# Nanobody side chains at the surface of a four helix bundle

The target was a bacterial four helix bundle protein.

Target sequence: MANIEIMKQIIRSSGSVGANYIEANEALSKKDFAMRVKICRKEAKESRYWLKLIEVMGEDTEKRRQSLINEATELMKIFGSIVEKVK

Starting nanobody (numbered sequentially along the chain): QVQLQESGGGLVQPGGSLRLSCAASGSISSAYIMGWYRQVPGKERELVATISRRGVTIFADSARGRFTISRGNAKNTVYLQMNNLKPEDTAVYYCWSLVLSSYNPVTWGQGTQVTVSS

This is the structural model for those sequences.
């Protein structure tokens, strides 16, 4: 099913945001920190993409989907701002 | 749920200094990126400074050399020391934190007003 494959991608990309966030917080240099934050932004953007594609049933589930899209968007903006300021 | 409480804002003359504090409370796992954004009315929030768990700091160009950020890990507190303040630094300053293990991974404080004026 296309929807099952989309869900697998959401789980993978959101898990990758978490894993790279943990690595970012252990980084000892700006370069390593920025590298991990760049990956976090990429995976948050990918998570948002898959969330926009997934089909859901019911008003409560649709509200949750939109809430997660908004959260991914906020993460992208914050991670982007951090990356832009690394010099 | 994480809650953030800012303090230290106020009115100061150009060239003056302020120290902002942000205390995080609540039941959460340990590894946080924390920092400060500011917002001038009618504009988007902009990053001022960020500090990682290990103390890696990132500053906006406008803050570099004038501001310092530090973290008291035992208190989950972040400080922003702002020196040589300029009228352009007038804004509402928001503390923020990022904890990906919560329902709302990004948390913002209420904001504290900093006004730099004669």
């Amino acid at each position: 099913m296309a929807n099952i494959e989309i869900m697998k991608q959401i789980i993978r990309s959101s898990g990758s945001v978490g894993a790279n966030y943990i690595e970012a917080n252990e980084a000892l240099s700006k370069k390593d920190f920025a590298m991990r934050v760049k990956i976090c932004r990429k995976e948050a953007k990918e998570s948002r993409y898959w969330l926009k594609l997934i089909e859901v049933m019911g008003e409560d589930t649709e509200k949750r989907r939109q809430s997660l899209i908004n959260e991914a968007t906020e993460l992208m903006k914050i991670f982007g701002s951090i990356v832009e300021k690394v010099k | 749920q994480v809650q953030l409480q800012e303090s230290g804002g106020g009115l100061v003359q150009p060239g003056g200094s302020l120290r902002l504090s942000c205390a995080a409370s609540g039941s959460i796992s340990s590894a946080y990126i924390m920092g400060w954004y500011r917002q001038v009315p009618g504009k988007e929030r902009e990053l001022v400074a960020t500090i990682s768990r290990r103390g890696v700091t990132i500053f906006a160009d406008s803050a570099r050399g004038r501001f310092t950020i530090s973290r008291g890990n035992a208190k989950n507190t972040v400080y922003l020391q702002m020196n040589n303040l300029k009228p352009e630094d007038t804004a509402v300053y928001y503390c923020w934190s990022l904890v990906l293990s919560s329902y709302n991974p990004v948390t913002w404080g209420q904001g504290t007003q900093v006004t730099v004026s004669s």

All structures and binding effects described here were computed, and none were measured.

## CDR1 and CDR2 around target Y21 and F33

Trial 1 swapped the nanobody's Y to H at position 32 and I to L at position 58, and the modelled interaction got much weaker than in the starting design, which remained the incumbent. In CDR1, H32 only grazed target Y21 and N25, as the tyrosine had. In CDR2, L58 kept target K30, F33 and V86 but traded K85 for K87, while the binder's L47 and A60 also left K85. Leucine branches farther from the backbone than isoleucine, which may have shifted this edge, though neither swap was tested alone.

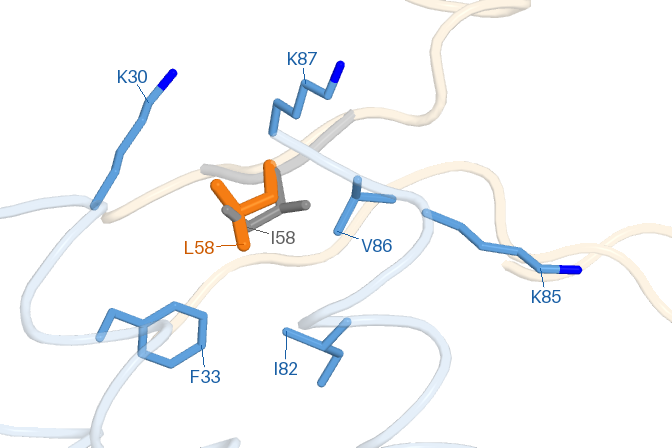
I to L at position 58 near target K30, F33 and K85 to K87, with the old side chain gray, the new one orange and the target blue. The close-ups each come from a single predicted structure, whose polar contacts are dashed; the text goes by what most predictions agree on, which may be fewer bonds.

Trial 2 combined I to F at position 33 with P to R at position 105, a pair predicted to diminish binding. In CDR1, F33 kept the isoleucine's contacts with target Y21, N25 and F33 and added A24, V37 and I82. In CDR3, R105 formed a salt bridge with target E71 but gave up the proline's packing against E71 and L75. The ring may have crowded its site, or the charge pair may have been poor compensation for lost nonpolar contact.

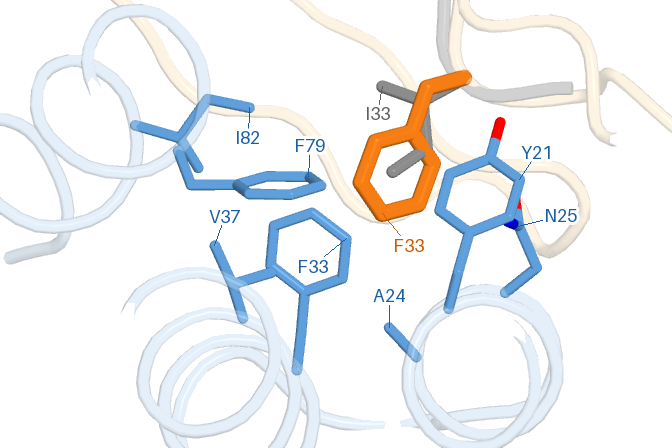
I to F at position 33, among target Y21, A24, N25, F33, V37 and I82.

In trial 3, S to N at position 52 and T to A at position 57 left predicted binding about the same, and the incumbent stayed. The serine had rested against target F33, whereas N52 also reached N25 and hydrogen-bonded to the backbone of A24 and A27. Position 57 barely met target K30 either way. Polar groups give up bonds to water on entering an interface, which could explain why the new bonds brought no net gain.

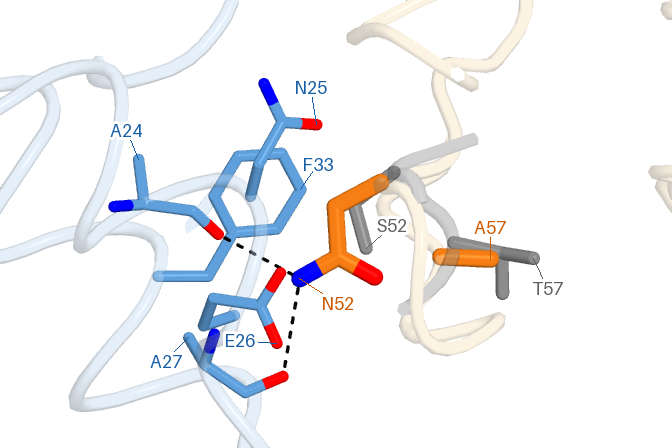
S to N at position 52 and T to A at position 57, with target A24, N25, A27 and F33.

Trial 4 tried V to L at position 56 and V to T at position 106, which were expected to reduce affinity sharply. The valine at 56 had lain against target L28, S29, K30 and F33, and leucine added A27. In CDR3, T106 kept the valine's contacts with target E74 and I78. The binder's R53 lost its backbone hydrogen bond to target N25, but R54 and T57 gained bonds, so the contacts did not explain so large a drop.

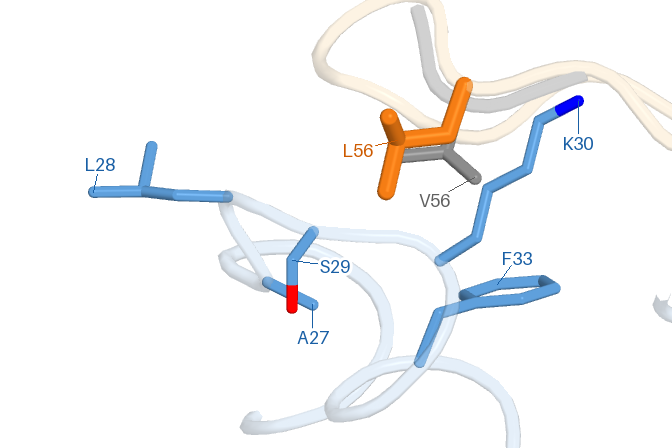
V to L at position 56, beside target A27, L28, S29, K30 and F33.

With V to T at position 56 and I to V at position 58, trial 5 made the modelled interaction far weaker. T56 no longer reached target L28 or S29, the shorter V58 lost K30, and the binder's R53 lost its salt bridge to E26. Threonine resembles valine in shape but replaces a methyl with a hydroxyl, plausibly a poor trade beside the target's F33 ring.

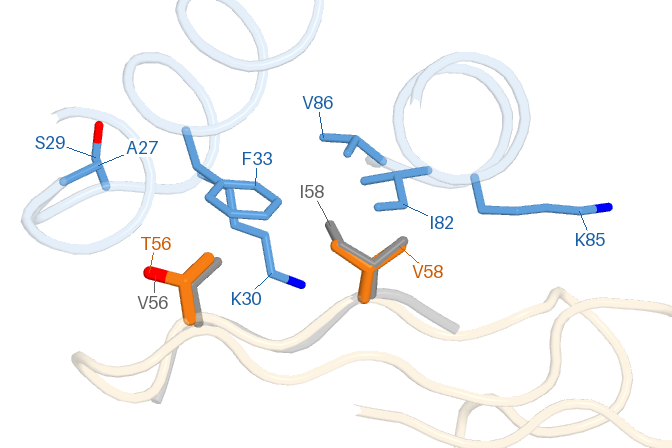
V to T at position 56 and I to V at position 58, near target S29, K30, F33, K85 and V86.

Trial 6 paired S to I at position 30 with V to T at position 56 and was predicted to diminish binding greatly. The binder's S30 had made no consistent contact, and the variant could not be placed reliably on the target. T56 had now featured in both this large loss and the last, casting suspicion on a polar group there without isolating it.

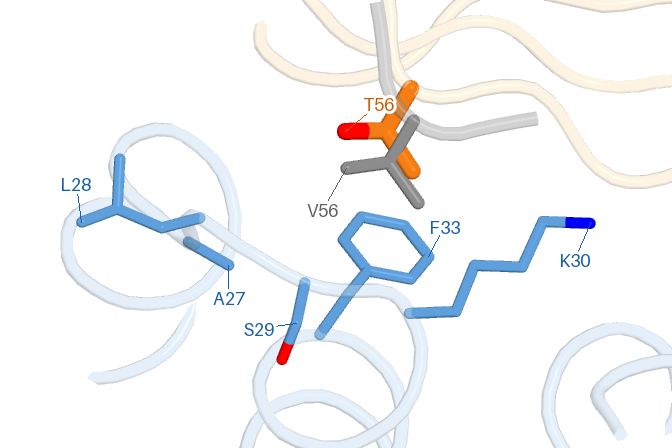
V to T at position 56, with target L28, S29, K30 and F33.

## The Y21 patch and the flanking loops

Trial 7 introduced S to D at position 52 and L to A at position 100, and a large reduction in affinity was expected. No dependable pose emerged. In the incumbent, S52 touched target F33, while L100 in CDR3 covered target V17, Y21 and L75. Alanine would probably leave that hydrophobic patch uncovered, and aspartate would bring a charge next to an aromatic face.

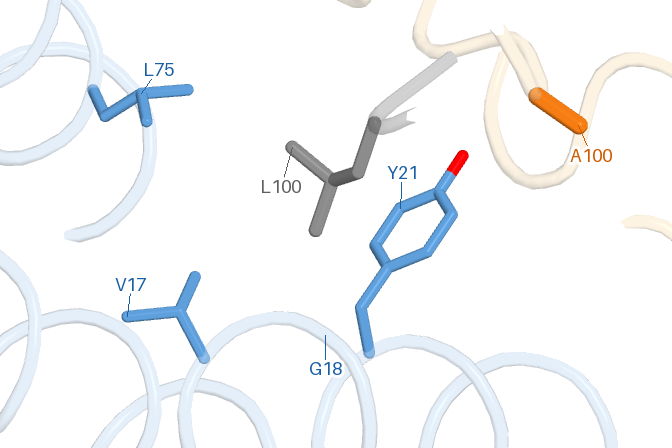
L to A at position 100 by target V17, G18, Y21 and L75, with the variant laid onto the earlier design's pose.

In trial 8, I to F at position 33 came with R to K at position 54, and the modelled interaction got weaker. K54 preserved the arginine's salt bridge to target E26 and its packing on E26 and L28. The phenylalanine again spread onto target A24, V37 and I82, and the binder's V56 again lost target S29. Since the lysine changed so little, the ring was the likelier cause, perhaps by nudging CDR2 aside.

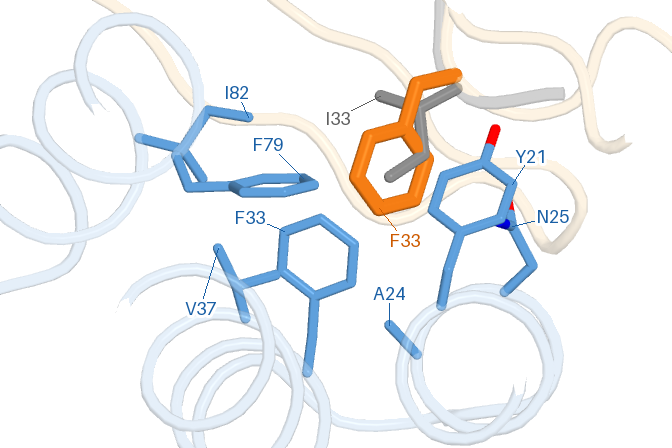
I to F at position 33, surrounded by target Y21, N25, F33, V37 and I82.

Trial 9 swapped V to E at position 56 and L to V at position 100, which was predicted to diminish binding severely. The resulting pose was too uncertain to read. Glutamate might have seemed a partner for target K30, but the valine it replaced had also packed on L28 and F33, where a charge is presumably costly. Shortening position 100 could have added to the loss.

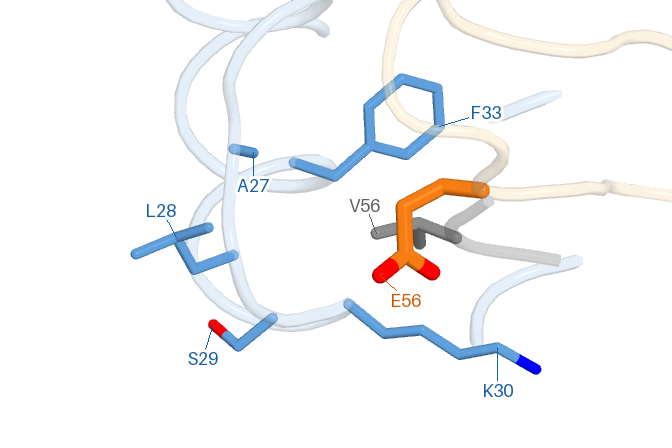
V to E at position 56, next to target L28, S29, K30 and F33.

The swaps in trial 10, L to V at position 100 and V to N at position 106, were expected to reduce affinity. V100 held on to target Y21 but lost V17 and L75, suggesting that leucine's reach mattered. N106 still touched target E74 but left I78, with no hydrogen bond to compensate.

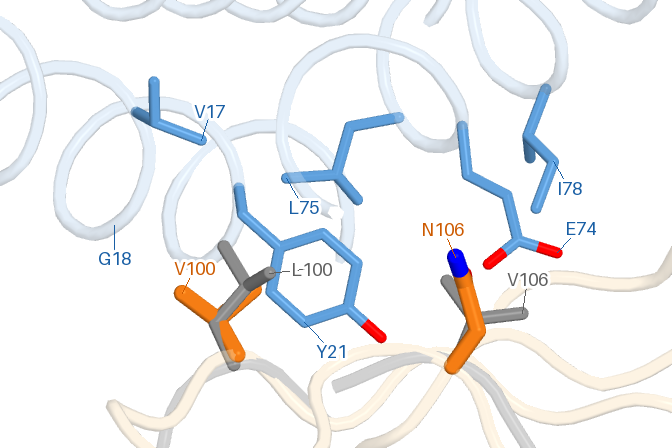
L to V at position 100 and V to N at position 106, with target V17, Y21, E74, L75 and I78.

For trial 11, I to W at position 33 and Y to N at position 103, the modelled interaction got much weaker. There was no trustworthy pose to inspect. The binder's Y103 had only skimmed target R64 and E71, whereas I33 sat against Y21, N25 and F33. An oversized tryptophan seemed the more probable culprit, consistent with the phenylalanine results.

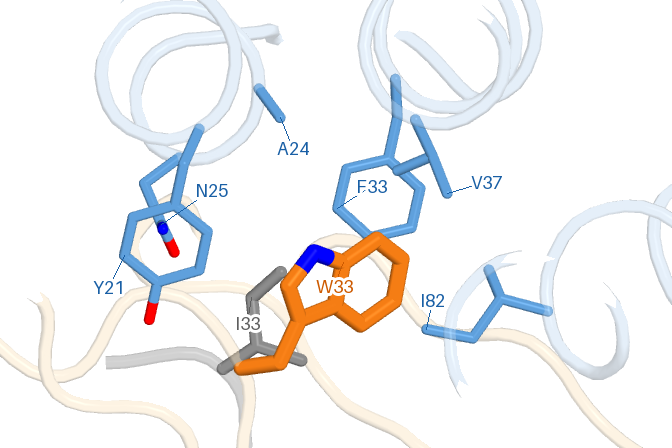
I to W at position 33 near target Y21, N25 and F33, with the variant superposed on the earlier design's pose.

Trial 12 made the swaps I to V at position 33 and F to E at position 59, with a steep predicted fall in binding. V33 kept the backbone hydrogen bond to target Y21 and the packing on Y21 and F33, but lost N25. Position 59 remained marginal, with glutamate just brushing target K30 and K85, and the binder's L47 lost K85. These modest changes did not account for the size of the effect.

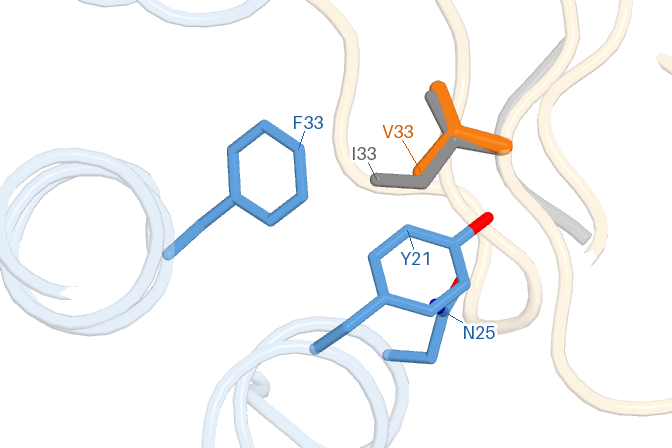
I to V at position 33, facing target Y21, N25 and F33.

Trial 13 combined I to L at position 33 with V to N at position 106. The pair was predicted to boost binding, and both swaps entered the new incumbent. L33 retained target Y21 and F33 while dropping N25, just as valine had, so losing N25 was not in itself prohibitive. N106 replaced the valine's packing with a hydrogen bond to target E74, which the binder's W108 stopped making, and the binder's L98 picked up target I78. Leucine may have fitted the aromatic pair better, but the credit could not be divided.

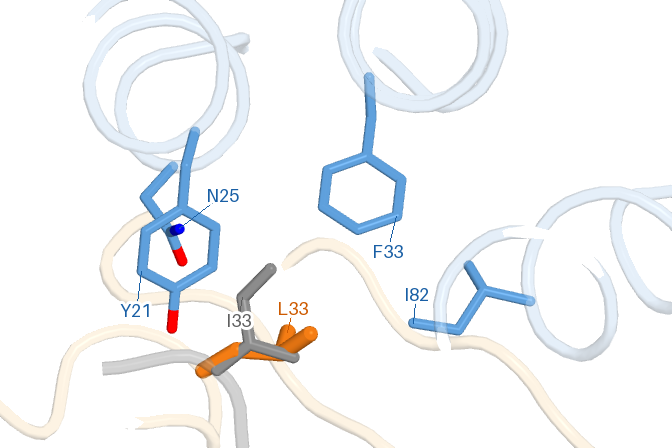
I to L at position 33, with target Y21, N25, F33 and I82.

## The target's L28 to F33 stretch and the CDR3 edge

Trial 14 reverted L to I at position 33 and added V to I at position 56. Against the new incumbent, the modelled interaction got weaker. I33 regained target N25, including a backbone hydrogen bond, and I56 touched the same S29, K30 and F33 as the valine. The binder's L47 and A60, however, both lost target K85, so a gain near CDR1 may have come at the expense of the framework's fit.

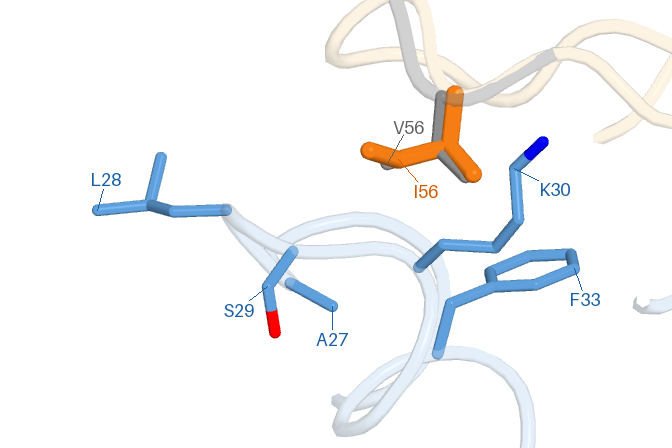
V to I at position 56, alongside target S29, K30 and F33.

In trial 15, L to P at position 98 and P to F at position 105 were expected to reduce affinity. P98 still packed on and hydrogen-bonded to target Y21 but lost the leucine's I78 and F79. F105 exchanged target E74 and I78 for L68 and A72, keeping E71 and L75 and adding a backbone hydrogen bond to E71. The peripheral gains apparently did not repay the lost hydrophobic packing, and moving a proline may also have strained CDR3.

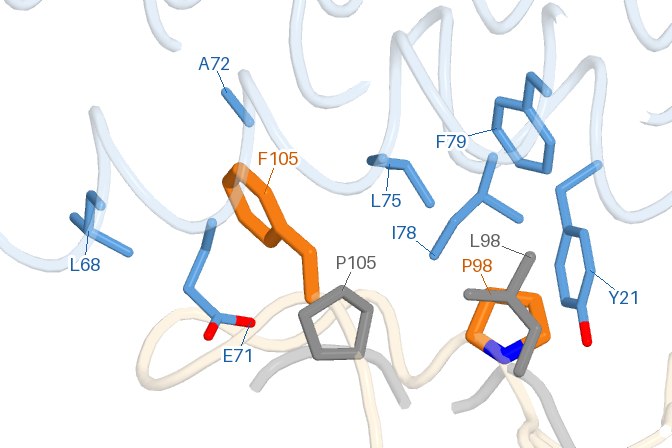
L to P at position 98 and P to F at position 105, with target Y21, L68, E71, L75, I78 and F79.

Trial 16 brought together Y to N at position 32 and V to I at position 56, and the modelled interaction got stronger. Both were carried into the incumbent. N32 lay against target Y21 and N25, as the tyrosine had in the previous incumbent. I56 likewise kept S29, K30 and F33, while the neighbouring binder residue T57 gained a backbone hydrogen bond to target K30. Isoleucine keeps valine's branching and adds a carbon, which may have settled CDR2, although in trial 14 it had accompanied a loss, so the benefit could have depended on L33 or N32.

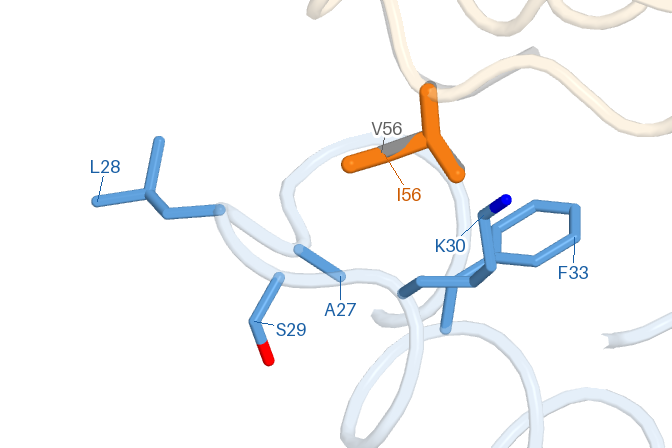
V to I at position 56, near target A27, L28, S29, K30 and F33.

Trial 17 tested I to P at position 56 and L to I at position 100, which were predicted to diminish binding. P56 gained target L28 but left K30, and the binder's T57 lost its bond to K30. I100 touched only target Y21, giving up V17 and L75 as valine had. Leucine's shape, beyond its hydrophobicity, therefore seemed to matter at position 100.

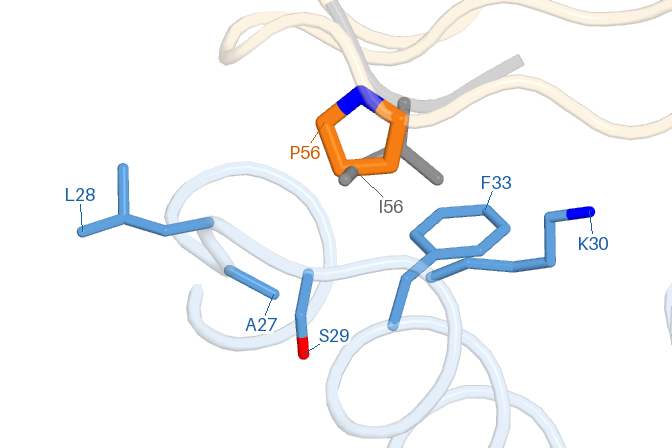
I to P at position 56, with target L28, S29, K30 and F33.

Trial 18 swapped I to V at position 58 and Y to E at position 103. Expected affinity was essentially unchanged, and neither swap was kept. V58 lost target K30 but retained F33, K85 and V86, while position 103 barely reached target E71 before or after. This tolerance pointed further toward T56 as the problem in trial 5, though the background differed.

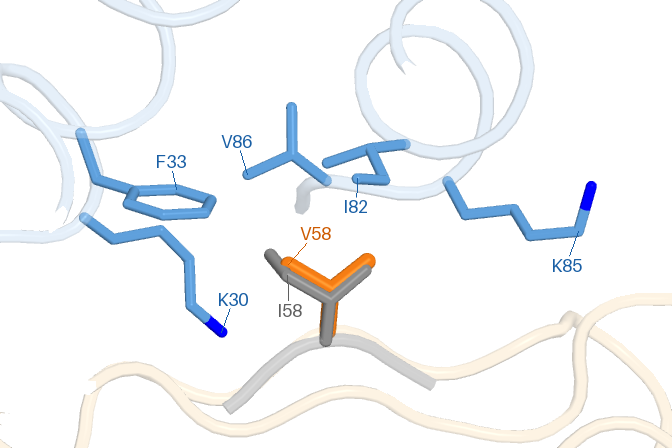
I to V at position 58, among target K30, F33, K85 and V86.

## The whole interface

The best design came from trial 16 and carried N32, L33, I56 and N106. It was predicted to bind better than the start, with a confidently modelled interface.

Final sequence: QVQLQESGGGLVQPGGSLRLSCAASGSISSANLMGWYRQVPGKERELVATISRRGITIFADSARGRFTISRGNAKNTVYLQMNNLKPEDTAVYYCWSLVLSSYNPNTWGQGTQVTVSS

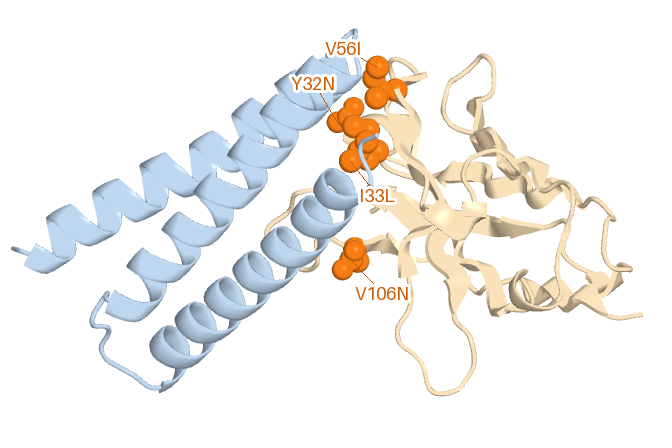
The whole final complex, with the target pale blue, the binder pale orange and the side chains that differ from the start as orange spheres.

The predictions favored aliphatic side chains of the right shape around target Y21 and F33. Binder L33 bridged those rings, L98 linked Y21 to I78 and F79, and L100 spanned V17, Y21 and L75. Isoleucine or valine suited positions 56 and 58 along the target's K30 and F33. Polar contacts completed the interface, with binder R54 meeting target E26, D61 meeting K87 and N106 meeting E74.

Designs fared worse in the predictions with an aromatic ring at 33, a polar or charged residue at 56, leucine at 56 or 58, or any tested replacement of L98, L100 or P105. Because every trial paired its swaps, these were tendencies rather than isolated effects. Overall, the predictions favored preserving the hydrophobic fit over simply adding bulk or hydrogen bonds.